Reshaping a minibinder for a Patescibacteria nucleotidyltransferase domain-containing protein

The starting design is a 91-residue minibinder that lays four strands against a largely helical patch of its target, a nucleotidyltransferase domain-containing protein from the Patescibacteria group. All structures and binding outcomes here are computed predictions, not laboratory measurements.

Target sequence: MDQQTLLSDTPKNLIEKYRKVLKANNVAFDKMIVFGSFAKKTQHMASDLDVCVVSKEFGKDAFAEMIMLAKYAAQVDSLIEPHPYSPQDLADKWDPLAHEIRIHGIIIQ

Starting design: SKEKIKKLQKEIIEKVKKVLKKYGYERILIEEDENWLTIGGEKINYKNPEENGKKAREEVEKILEEYIEDLEEVIIRVRENYFVLTLKFKQ

A model of the two together, with the target as the first chain:
Amino acid sequence: MDQQTLLSDTPKNLIEKYRKVLKANNVAFDKMIVFGSFAKKTQHMASDLDVCVVSKEFGKDAFAEMIMLAKYAAQVDSLIEPHPYSPQDLADKWDPLAHEIRIHGIIIQ
Amino acid sequence: SKEKIKKLQKEIIEKVKKVLKKYGYERILIEEDENWLTIGGEKINYKNPEENGKKAREEVEKILEEYIEDLEEVIIRVRENYFVLTLKFKQ
Repeated sequence: MDQQTLLSDTPKNLIEKYRKVLKANNVAFDKMIVFGSFAKKTQHMASDLDVCVVSKEFGKDAFAEMIMLAKYAAQVDSLIEPHPYSPQDLADKWDPLAHEIRIHGIIIQ
Repeated sequence: SKEKIKKLQKEIIEKVKKVLKKYGYERILIEEDENWLTIGGEKINYKNPEENGKKAREEVEKILEEYIEDLEEVIIRVRENYFVLTLKFKQ
């Protein structure tokens, strides 16, 4: 029983659209991982879709990377909230958000 | 028109930057893409800002009222250490 949300499409379809927008704009990434409420099945009507975008090119300036990612995410669905991670930063055992992504994250292909 | 959108973007950027600086967002980044505009503000020092974020949002919303006829979509995210505004302009 899926609870209704304000997302314009399924998370899977939104991730596919987001991947296409990033590729069309030459943003290199390795994979996308859904985490947060949608991954834990605790989402509500207005929940953001939290998406970790993993790229070897990230990690130099997380805020600038997030703002760039947010620009493209908005073109897909206003509820997508992107989070840039390098593979190295995602492996950081002292980062609570990275820990959540590793434990509860769902890779959507 | 593209010229109109560029003019609106410049006006909104300047007004929003002033508000964000007023409320302690020390680093401001701008991303533009055709009829989309994203303005981000980051607080580098973690002073407790929930009240300032709420006030910054209120002032930005008042600025955007002047442009409501030109905007198709408005997205505002306020989190502990950052503020992000994304706008879609009508073409």

The binder's L29, E42 and Y82 gather around target F63, V84 rests against target M66 and I67, and W36, I75 and T86 meet target A74. Salt bridges link binder R27 to target D61, binder E31 to target K71, and binder R77 and R79 to target D48 and E81.

Each variant makes swaps in the incumbent, the best binder design so far.

Problem: What do L29Y, E42Q and E73S do to the starting design?

Solution: They bring a large predicted loss. Binder L29 and E42 originally touch target F63, and a bulky tyrosine may crowd that spot, but the variant cannot be placed reliably enough to tell.

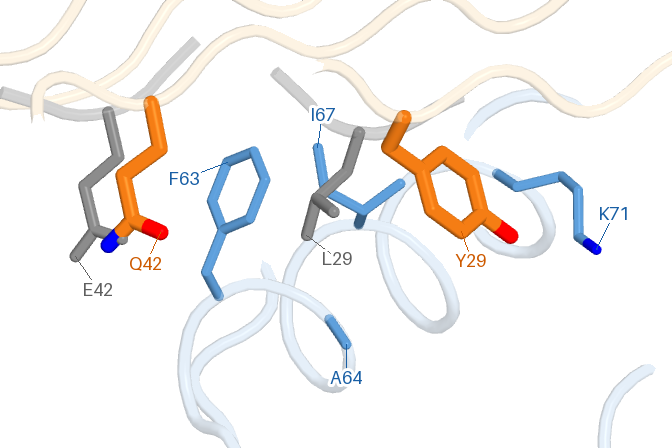
L29Y and E42Q near target F63, A64, I67 and K71, with old side chains gray, new ones orange and target residues blue. Each close-up shows one of several predicted models, with close polar atoms joined by dashes; the text follows the consensus of the predictions, so the two can differ.

Problem: How do R27L and Y82A fare?

Solution: The modelled interaction gets much weaker, with no dependable binding position. The swaps remove both the charge that pairs with target D61 and the ring that covers target F63 and M66, so either could be responsible.

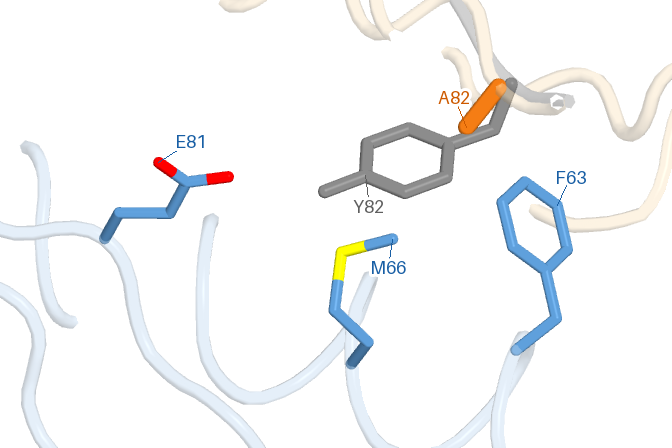
Y82A, overlaid on the earlier design's pose, with target F63, M66 and E81.

Problem: What if Y82A comes with E73S instead?

Solution: This pair is predicted to be deleterious. Alanine still touches target F63 but loses the tyrosine's contact with target M66 and hydrogen bond to target E81. Binder E73 only grazes the target to begin with, making the missing ring the likelier cause.

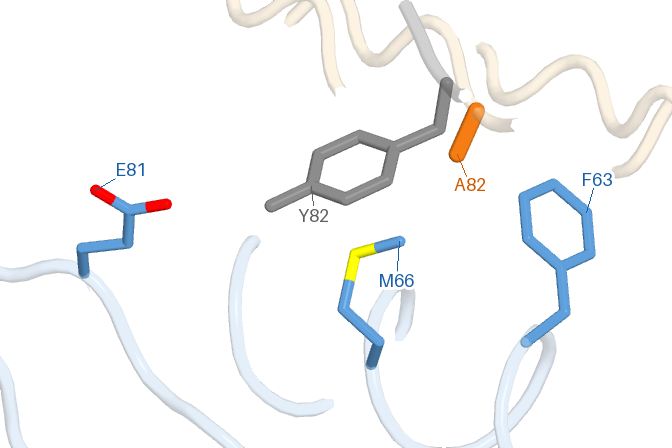
Y82A beside target F63, M66 and E81.

Problem: What follows from E31N, E73I and Y82E?

Solution: A predicted loss follows. Binder N31 trades the salt bridge to target K71 for a hydrogen bond and no longer reaches target I67 or M68. Binder E82 keeps only target F63, and its charge may sit poorly near target E81.

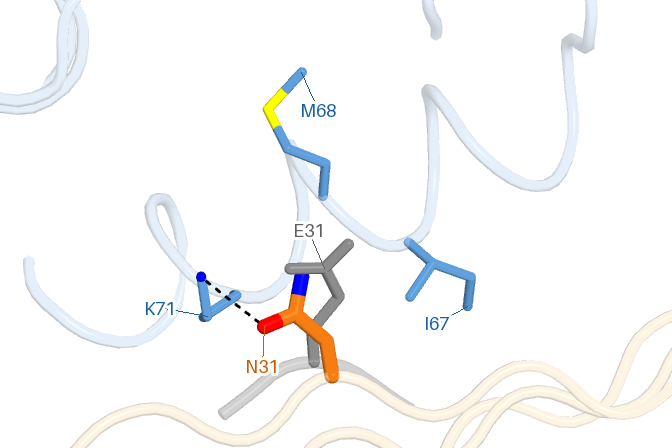
E31N with target I67, M68 and K71.

Problem: What is the effect of G40M with Y82L?

Solution: It is predicted to be severely damaging, and the binder's placement becomes uncertain. Methionine may not fit where glycine skims target F63 and I67, while leucine lacks the tyrosine's flat ring.

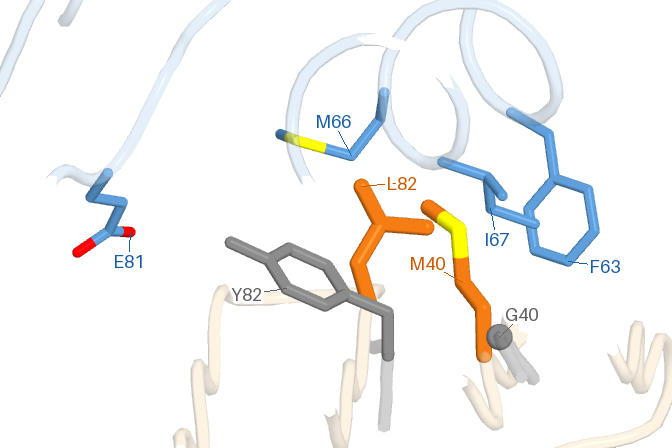
Y82L and G40M among target F63, M66, I67 and E81.

Problem: How does the design respond to L29I and E42L?

Solution: The modelled interaction gets stronger, and this variant becomes the incumbent. Binder I29 keeps target F63 and A64 and adds target I67, while binder L42 offers target F63 a nonpolar neighbour in place of an acid. Better hydrophobic cover plausibly outweighs the backbone hydrogen bonds that binder R77 loses.

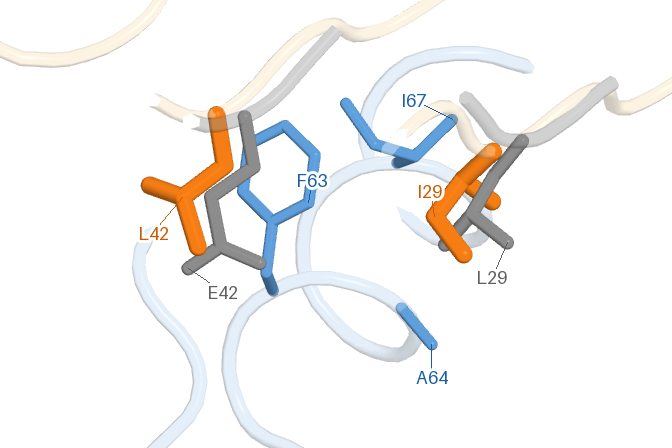
L29I and E42L with target F63, A64 and I67.

Problem: What happens with R27F, E31V and G41M?

Solution: The predicted loss is large, and no trustworthy complex emerges. The binder gives up its charged partners for target D61 and K71 and adds bulk near target F63, any of which might contribute.

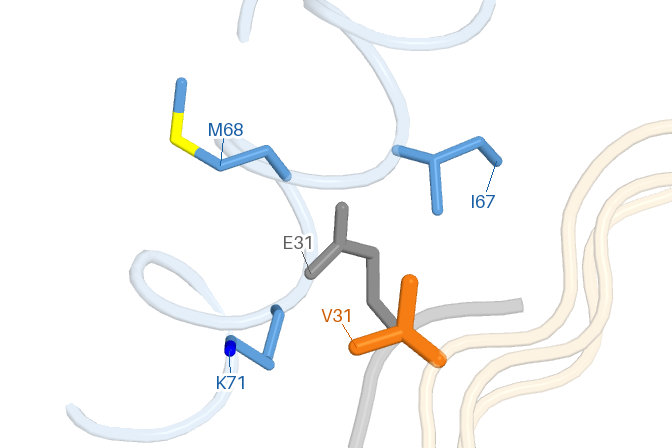
E31V near target I67, M68 and K71.

Problem: What about I29L, G41Y and R77Q?

Solution: They are predicted to be highly deleterious, leaving the new contacts unknown. Leucine merely restores the starting residue, so suspicion falls on the added tyrosine or on losing the arginine that bridges to target D48 and E81.

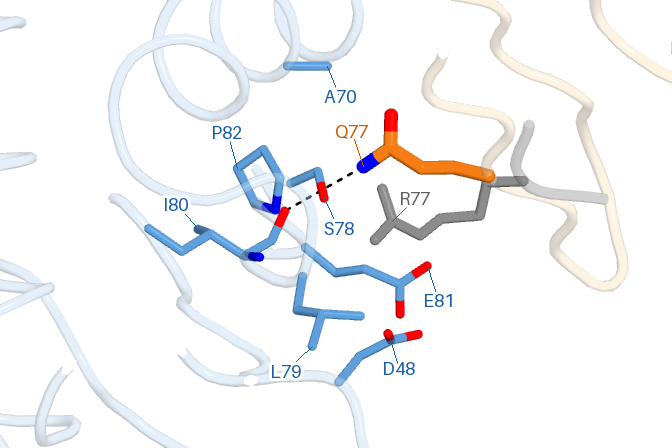
R77Q with target D48, A70, S78, L79, I80, E81 and P82.

Problem: Where do E31I, I44F and T86I lead?

Solution: They yield a predicted gain, and all are carried forward. Binder I31 lies against target I67 and K71, while binder D33 takes over the salt bridge to that lysine. Binder I86 covers target A70 as well as A74. Nonpolar side chains seem to suit this helix face, though no swap is isolated and binder F44 makes no lasting target contact.

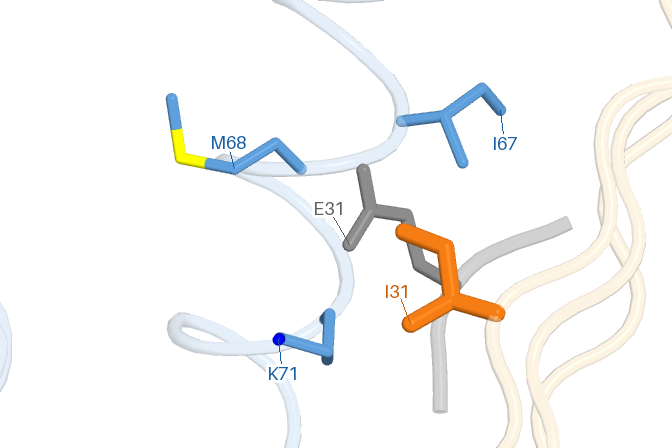
E31I beside target I67, M68 and K71.

Problem: How do L42E and E73V compare with the incumbent?

Solution: They are predicted to be neutral and are not kept. Glutamate touches target F63 as leucine does, and valine drops only glancing contacts. Leucine at binder position 42 therefore appears dispensable here.

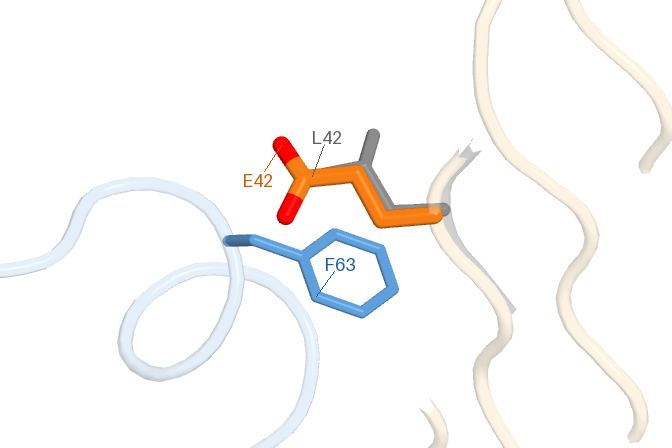
L42E next to target F63.

Problem: What comes of I29Y, W36M and R77L?

Solution: The modelled interaction weakens sharply. Binder Y29 adds target I67, but M36 loses the tryptophan's broad contact with target A74 and Q75. Binder L77 cannot donate the arginine's hydrogen bonds to the backbone of target S78 and I80, and binder Y82 loses target F63.

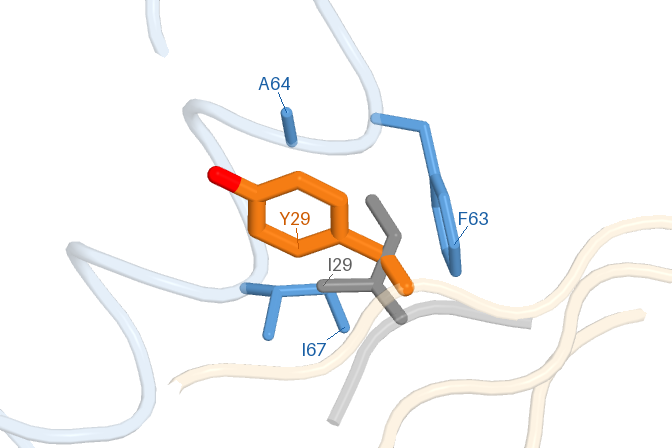
I29Y with target F63, A64 and I67.

Problem: What do L64V and V84L change?

Solution: The pair is predicted to be tolerated, without displacing the incumbent. Binder position 64 has no stable target contact either way. Binder L84 only brushes target I67 and A70, suggesting that valine's firmer contact with target M66 and I67 is not essential.

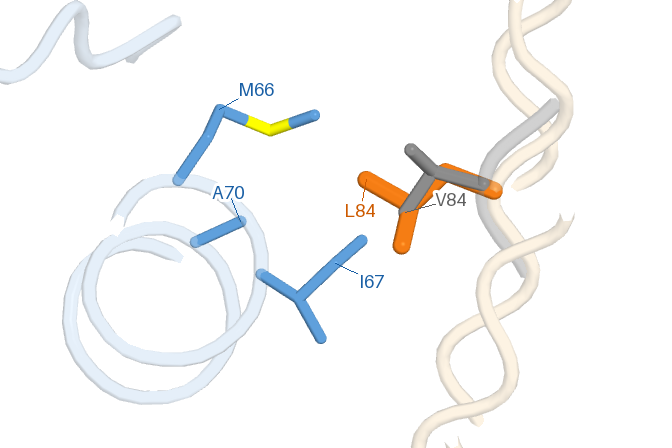
V84L near target M66, I67 and A70.

Problem: How do R27K and E73Q turn out?

Solution: Predicted binding is about the same, so the incumbent stays. Lysine preserves the positive charge and the salt bridge to target D61, while glutamine skims target A74 and S78 just as glutamate does.

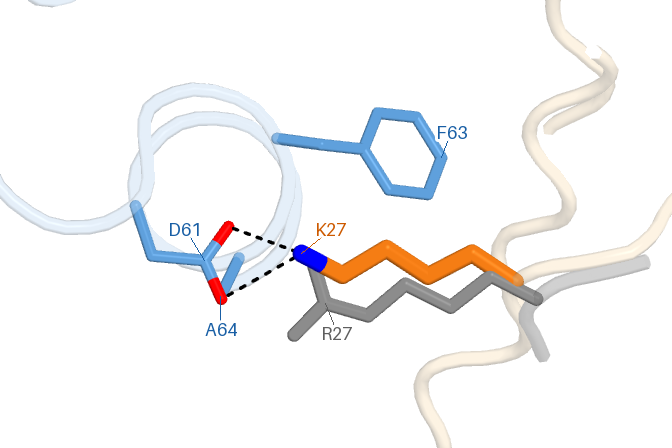
R27K with target D61, F63 and A64.

Problem: What results from I75L, R77T and R79Y?

Solution: The set is predicted to be damaging. Binder L75 loses target A74, T77 makes no lasting contact, and Y79 exchanges salt bridges to target D48 and E81 for packing against target M66 and E81. This acidic patch probably prefers long, positive side chains.

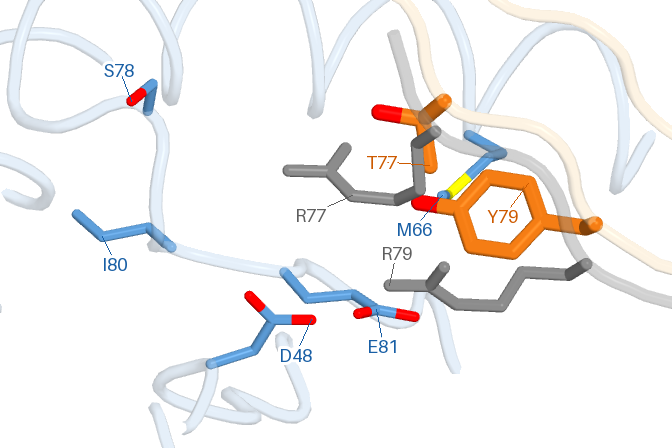
R77T and R79Y among target D48, M66, S78, I80 and E81.

Problem: What does the pairing of I13A and I75V do?

Solution: It brings no clear predicted gain or loss and is set aside. Binder position 13 lies in a helix and does not engage the target. Binder V75 keeps target S78 but lets go of target A74, apparently at little cost.

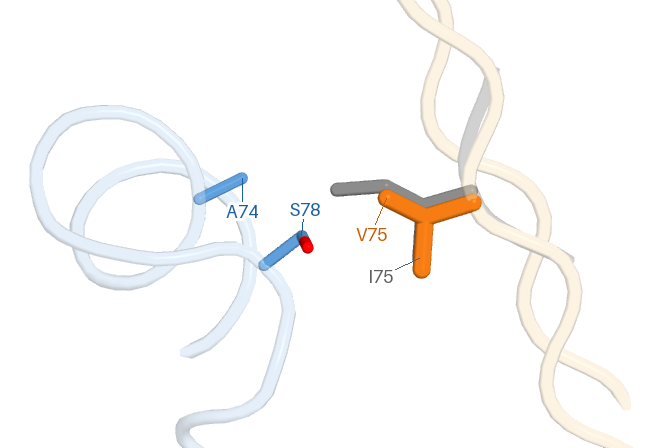
I75V beside target A74 and S78.

Problem: How does a variant with R27Y, W36N and R79N fare?

Solution: The modelled interaction gets weaker. Binder Y27 replaces the salt bridge to target D61 with a hydrogen bond, N36 leaves target A74 and Q75, and N79 only grazes target E81. Binder R77 picks up salt bridges to target D48 and E81, seemingly too little to compensate.

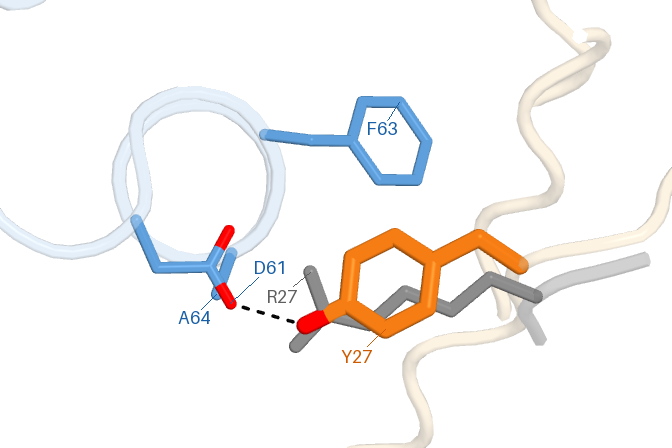
R27Y near target D61, F63 and A64.

Problem: What is the outcome of T38E and Y82D?

Solution: It is a large predicted loss, with no reliable docking arrangement. Aspartate removes the ring from target F63 and M66 and may repel target E81. The new glutamate also puts charge near nonpolar target I67.

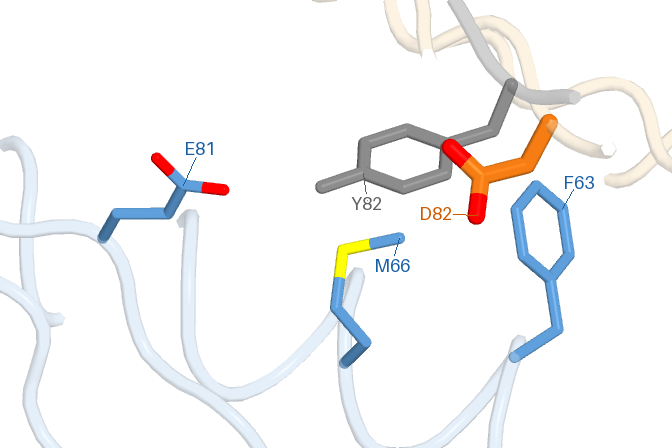
Y82D with target F63, M66 and E81.

Problem: What if E73F accompanies R77Q?

Solution: The combination is predicted to be very damaging. Binder F73 hardly meets the target, while Q77 loses the hydrogen bonds to the backbone of target S78 and I80. Glutamine is shorter than arginine and uncharged, which likely explains much of the loss.

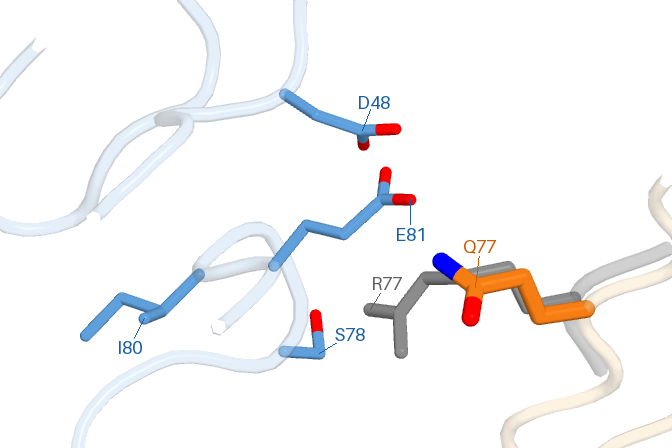
R77Q beside target D48, S78, I80 and E81.

Problem: What do I29L, E73A and Y82F do together?

Solution: They are predicted to be neutral, and the incumbent stands. Binder L29 retains target F63 and A64, and A73 sheds only faint contacts. Binder F82 still covers target F63 and M66 without a hydrogen bond to target E81, suggesting that the ring matters more than the hydroxyl.

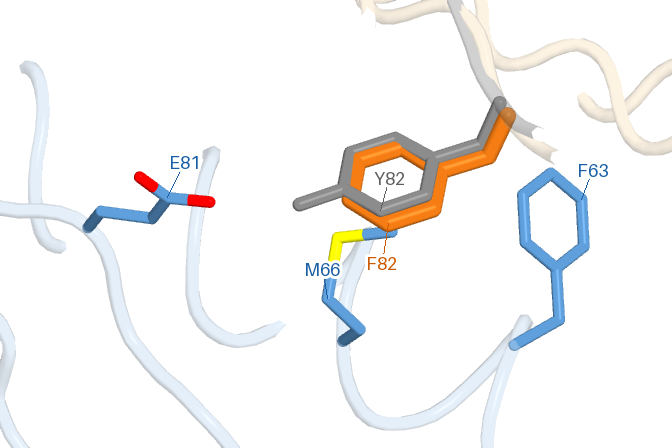
Y82F with target F63, M66 and E81.

The best design overall carries L29I, E31I, E42L, I44F and T86I. It is a predicted gain over the start, with a confidently modelled interface.

Final design: SKEKIKKLQKEIIEKVKKVLKKYGYERIIIIEDENWLTIGGLKFNYKNPEENGKKAREEVEKILEEYIEDLEEVIIRVRENYFVLILKFKQ

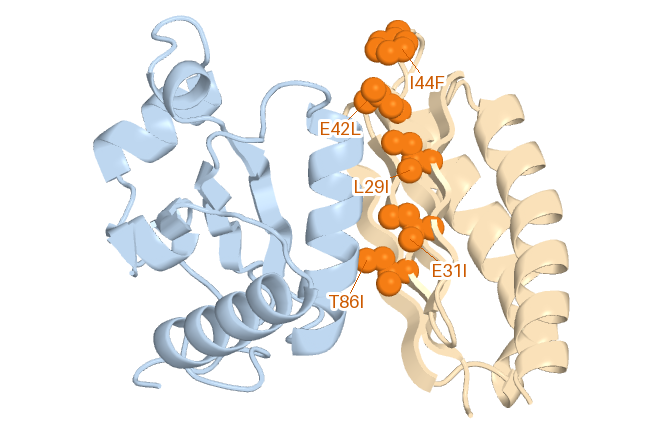
The whole final complex, with the target pale blue, the binder pale orange and side chains that differ from the start as orange spheres.

The predictions favor a nonpolar binder surface along the target helix from F63 to A74. That means an aromatic ring at binder position 82, isoleucine or leucine at 29, tryptophan at 36, and probably isoleucine at 31 and 86. Around it, they favor arginine at binder positions 77 and 79, facing the backbone of target S78 and I80 and the acidic target D48 and E81. Arginine or lysine at binder position 27 suits target D61, and binder D33 complements target K71.

Binder positions 42, 73, 75 and 84 appear to allow some variety. The predictions argue against replacing binder R77, R79 or W36, putting a nonaromatic residue at 82 or tyrosine at 29, and adding bulk at binder G40 or G41. Because every variant combines swaps, each of these preferences remains an inference.